Biochemist: A tryptophan sits in a strand of this site, right beside a methionine. The target is a PilZ domain-containing protein from Nitrospirota, possibly just one domain, and the binder is an antibody Fv.

Target: MERRYSERIKTGYKTEILYGNDTYTGVVENISASGVNVLTDELAPGFRFRPDDPIELKFQSRTEETVLLKCTIMWTTTIPPQNVRHRIGMEIIDQPWEKFKIL

Starting Fv: VH: EVQLVESGGGVVQPGGSLRLSCAASGFTFSDYFMHWVRQAPGKGLEWVSVISFKSGRTYYADSVKGRFSISRDDSKNSLYLQMNSLRTEDTALYYCAKQNLGYDDDSDYYDYYIDVWGQGTTVTVSS VL: QSVLTQPPSASGTPGQRVTISCSGSSSDIEGNPVNWYQQLPGTAPKLLIYSDSQRASGVPDRFSGSKSGTSASLAISGLQSEDEADYYCAAILWNASTVFGGGTKLTVL

Modelled complex:
Amino acid sequence: MERRYSERIKTGYKTEILYGNDTYTGVVENISASGVNVLTDELAPGFRFRPDDPIELKFQSRTEETVLLKCTIMWTTTIPPQNVRHRIGMEIIDQPWEKFKIL
Amino acid sequence: EVQLVESGGGVVQPGGSLRLSCAASGFTFSDYFMHWVRQAPGKGLEWVSVISFKSGRTYYADSVKGRFSISRDDSKNSLYLQMNSLRTEDTALYYCAKQNLGYDDDSDYYDYYIDVWGQGTTVTVSS
Amino acid sequence: QSVLTQPPSASGTPGQRVTISCSGSSSDIEGNPVNWYQQLPGTAPKLLIYSDSQRASGVPDRFSGSKSGTSASLAISGLQSEDEADYYCAAILWNASTVFGGGTKLTVL
Repeated sequence: MERRYSERIKTGYKTEILYGNDTYTGVVENISASGVNVLTDELAPGFRFRPDDPIELKFQSRTEETVLLKCTIMWTTTIPPQNVRHRIGMEIIDQPWEKFKIL
Repeated sequence: EVQLVESGGGVVQPGGSLRLSCAASGFTFSDYFMHWVRQAPGKGLEWVSVISFKSGRTYYADSVKGRFSISRDDSKNSLYLQMNSLRTEDTALYYCAKQNLGYDDDSDYYDYYIDVWGQGTTVTVSS
Repeated sequence: QSVLTQPPSASGTPGQRVTISCSGSSSDIEGNPVNWYQQLPGTAPKLLIYSDSQRASGVPDRFSGSKSGTSASLAISGLQSEDEADYYCAAILWNASTVFGGGTKLTVL
């Protein structure tokens, strides 16, 4: 399969989410060569991912290779009605094209 | 109260340059993503550019990449748009716009959207 | 740059319910938050709905938003003459850029 730099792929990769000194979990909903959206598992009420903070994702690709993405948080939103799951838009800042090729 | 006041619009020939400014007040400017959005006469809204506040990131609509440059001066609470190689299709009202939810904002509304717009400054590109 | 598809116009009489649609690709709509803006003549846009269905502060509950698949919708119940305006949907992409719809001119008859 040939991928374009601007292509955005729907996925379902389970991922570790490394933010600050803690690890959370969630799902990579979609990804491109330069950006990624994640939906988190349930987090504590009132928890916040802060804009422009660094964040990392760690997951296994479809070929079972470990992928580590270094990202910047660009936007966040919460899922009603409990607002304990977060959807996060991220820019991939470390070798995005090389990492996108192996997904 | 949050206010955004744009300036620097005018009439310019194709190939010319203009620099737009936006003076911000009523919030901690250095904690927020800032946007430019334009609206051609009788047309809809078109997003132009965004600038981060911490990571040094800028993004542009494809229609303006390589020609426009967004910047900010946090000491002056000011946002800028340098527009080069202007084309007739760049004719529009240009809005300065603030992203909600700053870095240290304690708001209960932390979902991400553009919440405050200026009144705009008009750019006309014609021969 | 892509543009979300909205009907160019909509109309209703006072008291009616009007729905304005917004459609795009799965990479624009389905995976990203959708907002709605109202623009009264000669004024800057004003946020009505954020994150698909949440009303902005001060917005009457007769405005509601929804999203299903690659389509989003703004509904206005109890239509009033002051609702006559242009309405734009917007999707927020991963890099905080925004894709706007083409806009819908709502006329109150």

Structural biologist: All structures and effects here come from comparing computed models, not from measurement. Numbering is sequential along each chain; H: and L: mark the heavy and light chains, and target residues have no prefix. That tryptophan, Trp75, initially meets CDR-H3, CDR-L1 and CDR-L3, while CDR-H2 reaches Asp52 and Glu91.

Biochemist: Is H:L101I + L:N32L + L:L93G predicted to bind worse than the parent sequence?

Structural biologist: Yes, far worse, with no reliable pose. In CDR-L1, L:Asn32 hydrogen-bonds to Asn37, which a leucine side chain cannot do. L:Leu93 bonds to Trp75 through its backbone, and H:Leu101 only grazes Arg48 and Pro51. The blame cannot be divided.

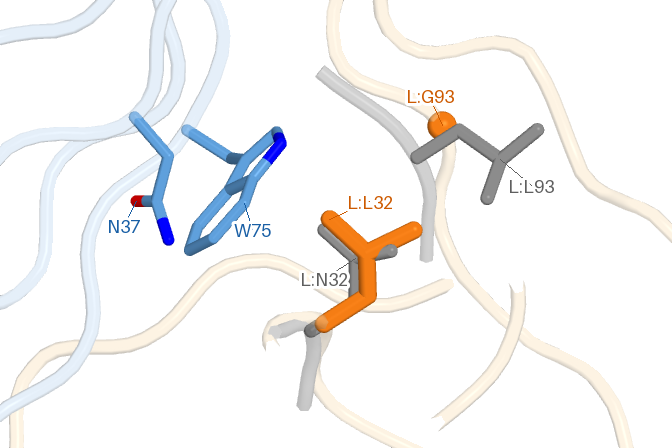
L:N32L and L:L93G near Asn37 and Trp75, with old side chains gray, new ones orange and target residues blue. These views use one predicted model apiece and draw its polar contacts as dashes; the description keeps to bonds found in a majority of the models.

Biochemist: Would you class H:L101I + H:D104P as enhancing, reducing or neutral for predicted affinity?

Structural biologist: Strongly reducing. Both CDR-H3 positions lose their faint contacts, H:Tyr103 lets go of Arg50, and H:Phe53 leaves Pro51. Proline restricts the backbone and may reshape the loop.

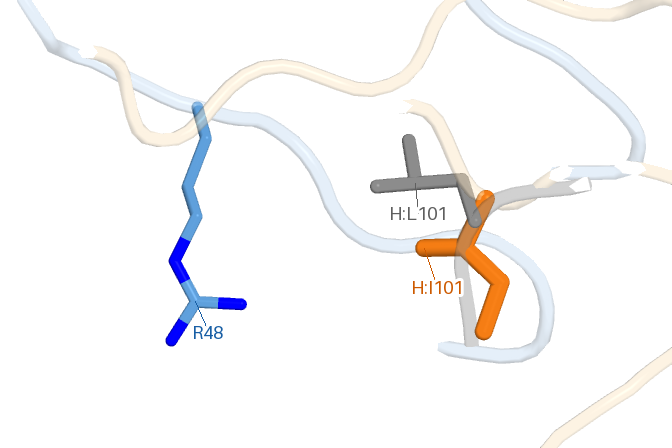
H:L101I near Arg48.

Biochemist: How does H:S52L + H:L101T + L:S51W affect modelled binding?

Structural biologist: Very unfavourably. Two small serines become bulky: H:Leu52 packs against Asp52 and Met74, and L:Trp51 against Trp75 and Thr77. H:Thr101 just brushes Pro51. But H:Phe33 loses Met74, and H:Tyr103 its hydrogen bonds to Arg50 and Asp53, so the added bulk may displace existing contacts.

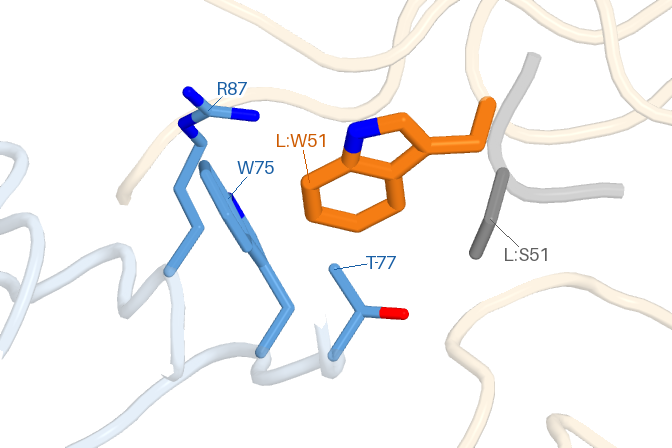
L:S51W beside Trp75, Thr77 and Arg87.

Biochemist: In the model, does H:D104P + L:L93G tighten or loosen the complex?

Structural biologist: It loosens it. L:Gly93 keeps the backbone bond to Trp75, while position H:104 trades a glancing contact with Arg50 for one with Arg48. Its neighbour H:Tyr103 loses Arg50 and Asp53, again consistent with proline disturbing the loop.

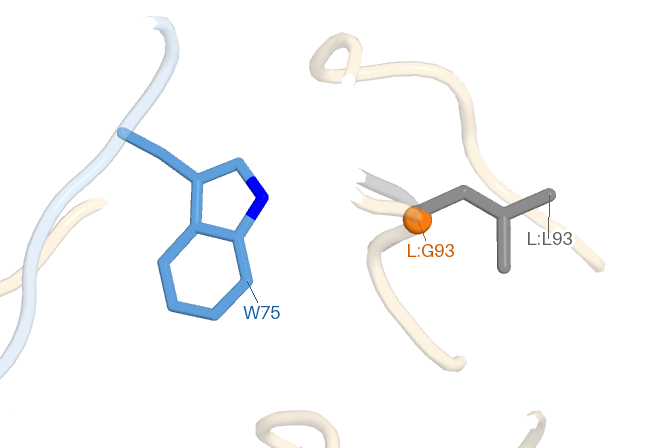
L:L93G beside Trp75.

Biochemist: Does H:Y110W + L:S26V + L:A96G sacrifice predicted binding strength?

Structural biologist: Yes, a great deal. The larger ring at H:110 keeps Arg48 and Thr78 but loses His86, and H:Tyr103 comes away from Arg50 and Asp53. L:Val26 gains only a touch of Arg8, and L:Gly96 no longer brushes Trp75. Tryptophan may fit this CDR-H3 position poorly, but it is not tested alone.

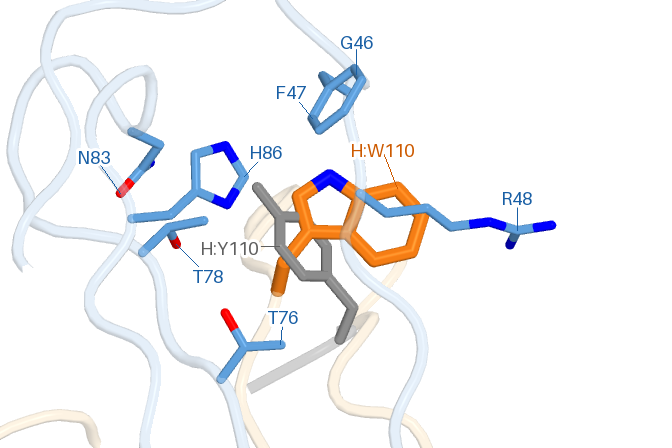
H:Y110W among Arg48, Thr78 and His86.

Biochemist: Which is expected to bind more tightly, H:Y113N + H:I114T or the parent sequence?

Structural biologist: The variant, which becomes the parent sequence. Neither CDR-H3 position holds a steady target contact before or after, so these smaller, polar residues presumably act through loop shape. The pose shifts: H:Asp31 gains a salt bridge to Arg50, and H:Gln99 a hydrogen bond to the Met74 backbone. That comes despite H:Lys54 nearing the like-charged Arg50, H:Tyr59 losing its packing on Glu91, and H:Tyr103 releasing Arg50, a contact that is evidently dispensable.

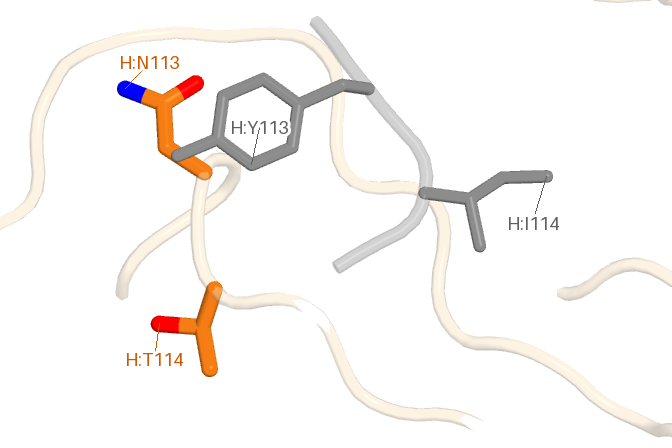
H:Y113N and H:I114T, with the old binder laid onto the new pose and no target residue close enough to draw.

Biochemist: Is H:F33Y + L:S27D + L:N95R worse in the predictions than this new parent sequence?

Structural biologist: Yes, much worse. In CDR-H1, H:Phe33 packs on Pro51, Asp52 and Met74; tyrosine adds a hydrogen bond to Asp52 but loses Pro51. L:Asp27 skims Glu7 and Arg8. L:Arg95 forms a salt bridge to Glu91, yet H:Arg57 stops packing there, and H:Tyr59 and H:Gln99 lose Met74. The new arginine may compete for an acid that already has a partner.

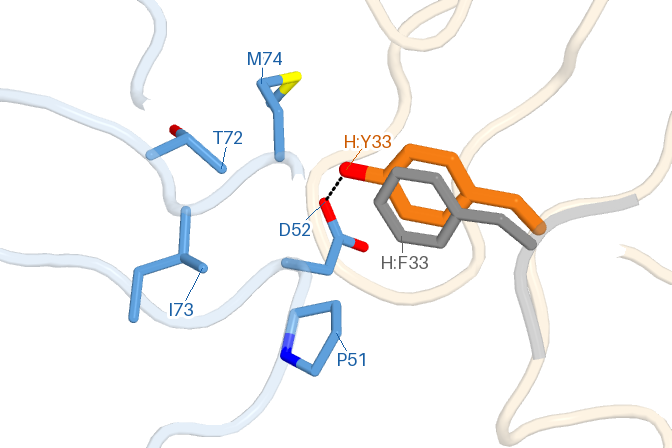
H:F33Y beside Pro51, Asp52 and Met74.

Biochemist: How would you classify H:R57K + H:L101I + L:Y50E for predicted affinity?

Structural biologist: Affinity-enhancing, and all three mutations enter the parent sequence. In CDR-H2, H:Lys57 keeps arginine's salt bridge to Glu91 and its packing there and on Thr72, exchanging a hydrogen bond to Thr72 for packing on Met74. Its slimmer chain may suit that partly greasy surface. H:Ile101 and the framework's L:Glu50 remain marginal contacts, while H:Gly102 and L:Ser51 lose hydrogen bonds to Thr77. No single mutation can take the credit.

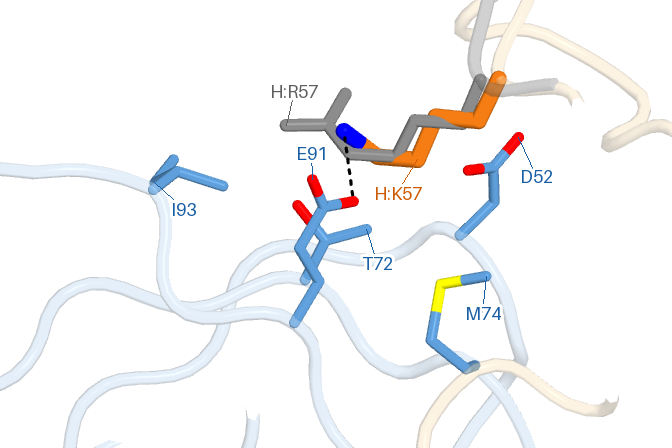
H:R57K beside Thr72, Met74 and Glu91.

Biochemist: What is the computed effect of H:F33H + L:N32L + L:N95L?

Structural biologist: Binding suffers badly, and no dependable pose emerges. Histidine puts a smaller, polar ring where H:Phe33 covers Pro51, Asp52 and Met74. L:Leu32 again removes the amide that bonds to Asn37, whereas L:Asn95 has only a slight contact with Met74 to lose. The first two are the likelier culprits.

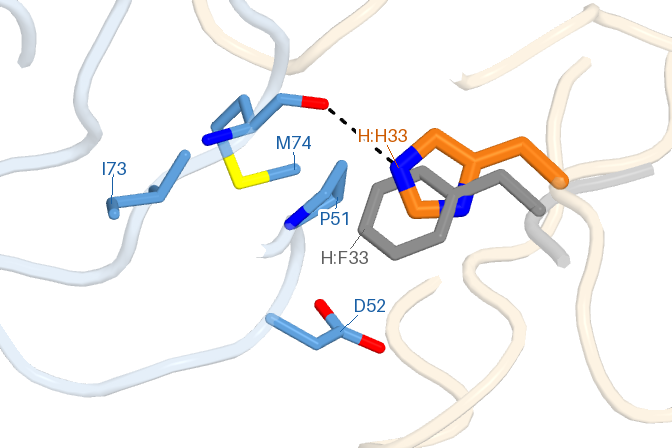
H:F33H beside Pro51, Asp52 and Met74.

Biochemist: Does H:Y59M + H:D104H + H:D105T tighten or loosen the modelled complex?

Structural biologist: It loosens it greatly. In CDR-H2, H:Tyr59 packs on Met74 and hydrogen-bonds to Glu91; methionine, lacking both ring and hydroxyl, does neither. H:His104 grazes Thr78 and Asn83 instead of Arg48, and H:105 stays clear of the target. Losing the tyrosine is the most visible cost.

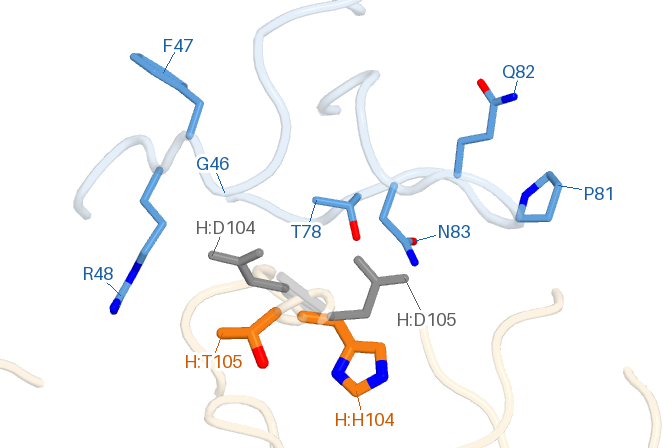
H:D104H and H:D105T near Arg48, Thr78 and Asn83.

Biochemist: Is predicted strength sacrificed with H:Q99R + L:A96S?

Structural biologist: Yes, it is. H:Arg99 loses glutamine's bond to the Met74 backbone, perhaps because it is too long. L:Ser96 brushes Met74 and Trp75 just as alanine does. H:Ile101 and H:Gly102 gain backbone bonds to Thr76, but L:Gly31 loses its bond to Asn30.

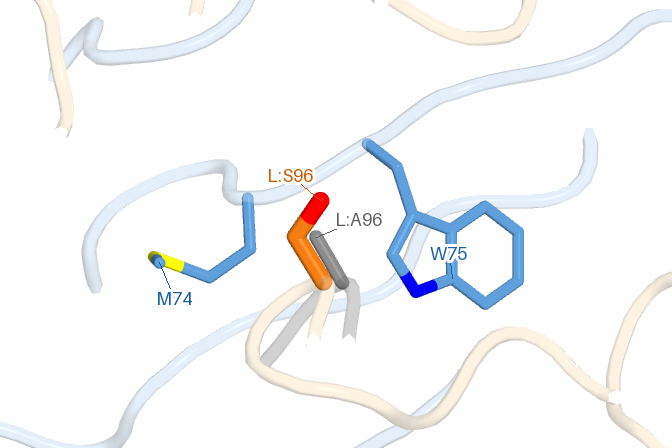
L:A96S beside Met74 and Trp75.

Biochemist: Between H:F33M + H:Q99W and the parent sequence, which should bind more tightly?

Structural biologist: The parent sequence, by the predictions. Flexible H:Met33 only skims Met74 and Trp75 where the ring packed firmly, and H:Trp99 loses the Met74 bond. The pose moves, bringing H:Ile101 onto Trp75 and L:Trp94 onto Met74, but H:Asp31 and H:Phe53 release Arg50, and H:Phe53 loses its backbone bond to Asp52.

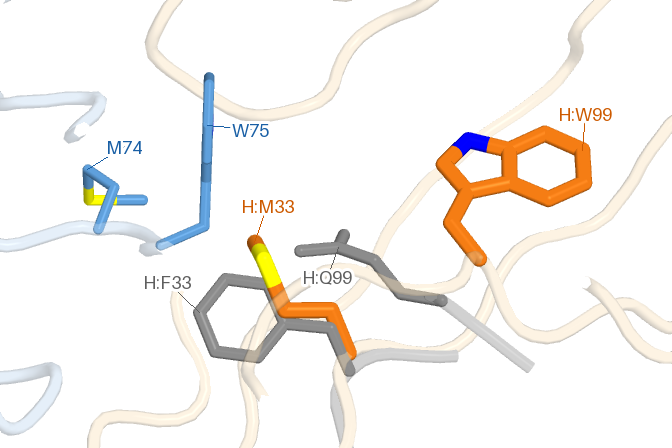
H:F33M and H:Q99W near Met74 and Trp75, with the old binder laid onto the new pose.

Biochemist: Is H:S52Y + H:F53N + H:K57T expected to bind worse?

Structural biologist: Yes, far worse; the model finds no convincing pose. All three lie in CDR-H2. Asparagine removes the ring lying on Arg50, Pro51 and Asp52, and threonine removes the charge paired with Glu91. Tyrosine may also crowd the spot where H:Ser52 grazes Asp52, as leucine may have done.

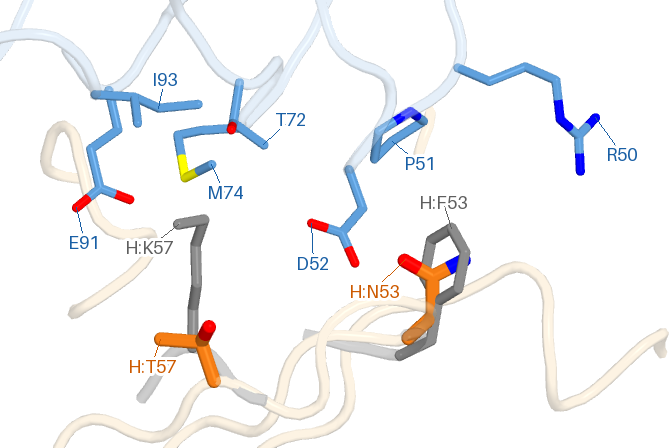
H:F53N and H:K57T near Arg50, Pro51, Asp52, Met74 and Glu91.

Biochemist: Where does H:F53A + H:Q99V fall in predicted affinity?

Structural biologist: It is sharply affinity-reducing. H:Ala53 keeps the backbone bond to Asp52 but loses all the ring's packing. Valine, like arginine and tryptophan, fails to replace the bond from H:Gln99 to Met74, which suggests that glutamine's reach and amide both matter.

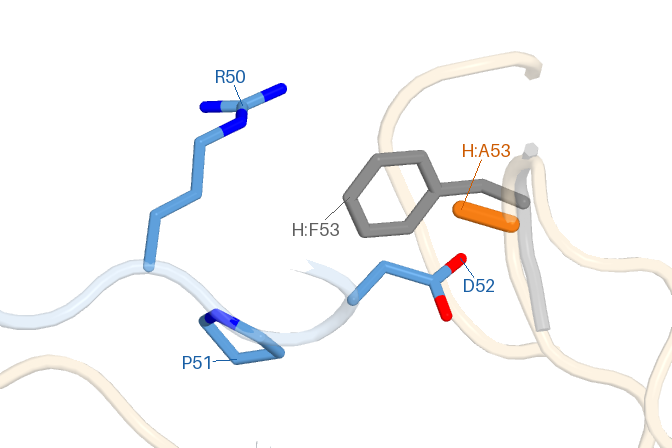
H:F53A beside Arg50, Pro51 and Asp52.

Biochemist: How would you characterise H:F33Y + L:E30P in the model?

Structural biologist: Unfavourable for binding. This time H:Tyr33 keeps all of phenylalanine's packing and adds hydrogen bonds to Asp52 and the Ile73 backbone. In CDR-L1, however, proline removes the packing and salt bridge between L:Glu30 and Lys10, merely brushing Asn30, and L:Gly31 loses its Asn30 bond. The damage seems to lie there, though tyrosine is not cleared.

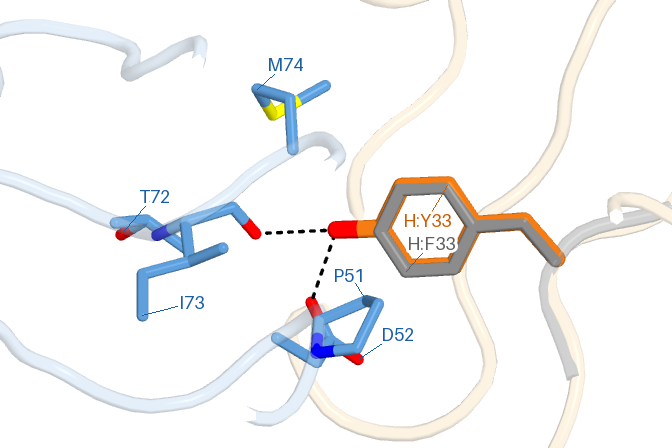
H:F33Y beside Pro51, Asp52, Ile73 and Met74.

Biochemist: Does H:K57R + L:E50Y + L:L93G tighten or loosen the computed complex?

Structural biologist: It loosens it considerably. The restored H:Arg57 forms salt bridges with Asp52 and Glu91 but no longer packs on Met74 or Glu91, and L:Tyr50 loses the faint Thr77 contact. L:Gly93 still bonds to Trp75, so its contacts explain little. Every variant carrying that glycine fares worse, possibly through a floppier CDR-L3.

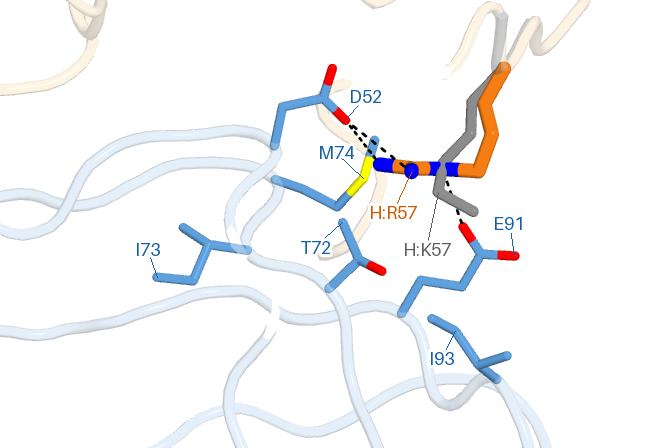
H:K57R beside Asp52, Thr72, Met74 and Glu91.

Biochemist: Which design comes out best overall?

Structural biologist: The one carrying H:R57K + H:L101I + H:Y113N + H:I114T + L:Y50E. It is predicted to bind far better than the start, with a confidently modelled interface.

Final Fv: VH: EVQLVESGGGVVQPGGSLRLSCAASGFTFSDYFMHWVRQAPGKGLEWVSVISFKSGKTYYADSVKGRFSISRDDSKNSLYLQMNSLRTEDTALYYCAKQNIGYDDDSDYYDYNTDVWGQGTTVTVSS VL: QSVLTQPPSASGTPGQRVTISCSGSSSDIEGNPVNWYQQLPGTAPKLLIESDSQRASGVPDRFSGSKSGTSASLAISGLQSEDEADYYCAAILWNASTVFGGGTKLTVL

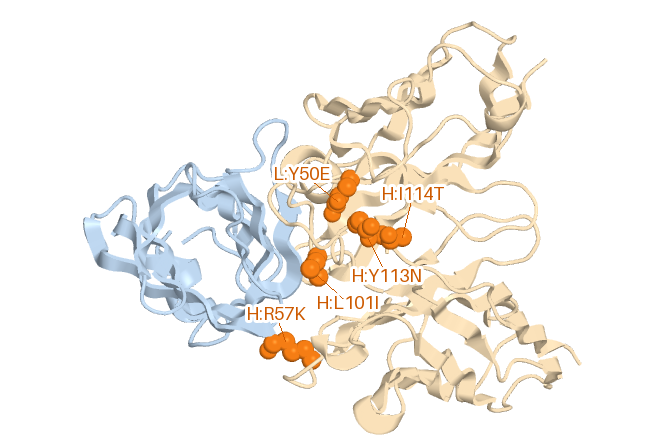
The final complex, with the target pale blue, the binder pale orange and side chains that differ from the start as orange spheres.

Biochemist: So what does this target want from a binder?

Structural biologist: The predictions favour phenylalanine rings at H:33 and H:53 over Pro51 and Asp52, with H:Lys54 and H:Ser55 hydrogen-bonding to Asp52. Around Met74 and Glu91 they favour lysine at H:57 and tyrosine at H:59, with glutamine at H:99 reaching the backbone. Trp75 takes nonpolar packing from L:Pro33 and L:Ile92, and backbone bonds from L:Leu93 and L:Trp94. The surrounding polar residues want matching partners: H:Asp31 for Arg50, L:Glu30 for Lys10, L:Asp52 for Arg87 and L:Asn32 for Asn37. Smaller polar residues at H:113 and H:114 help as a pair, without steady target contact.

The predictions argue against stripping out those rings or polar partners, adding bulk at H:52, and placing proline at H:104 or L:30 or glycine at L:93, although these mutations all come in combinations. A new salt bridge or extra packing tends not to pay when established contacts are lost with it.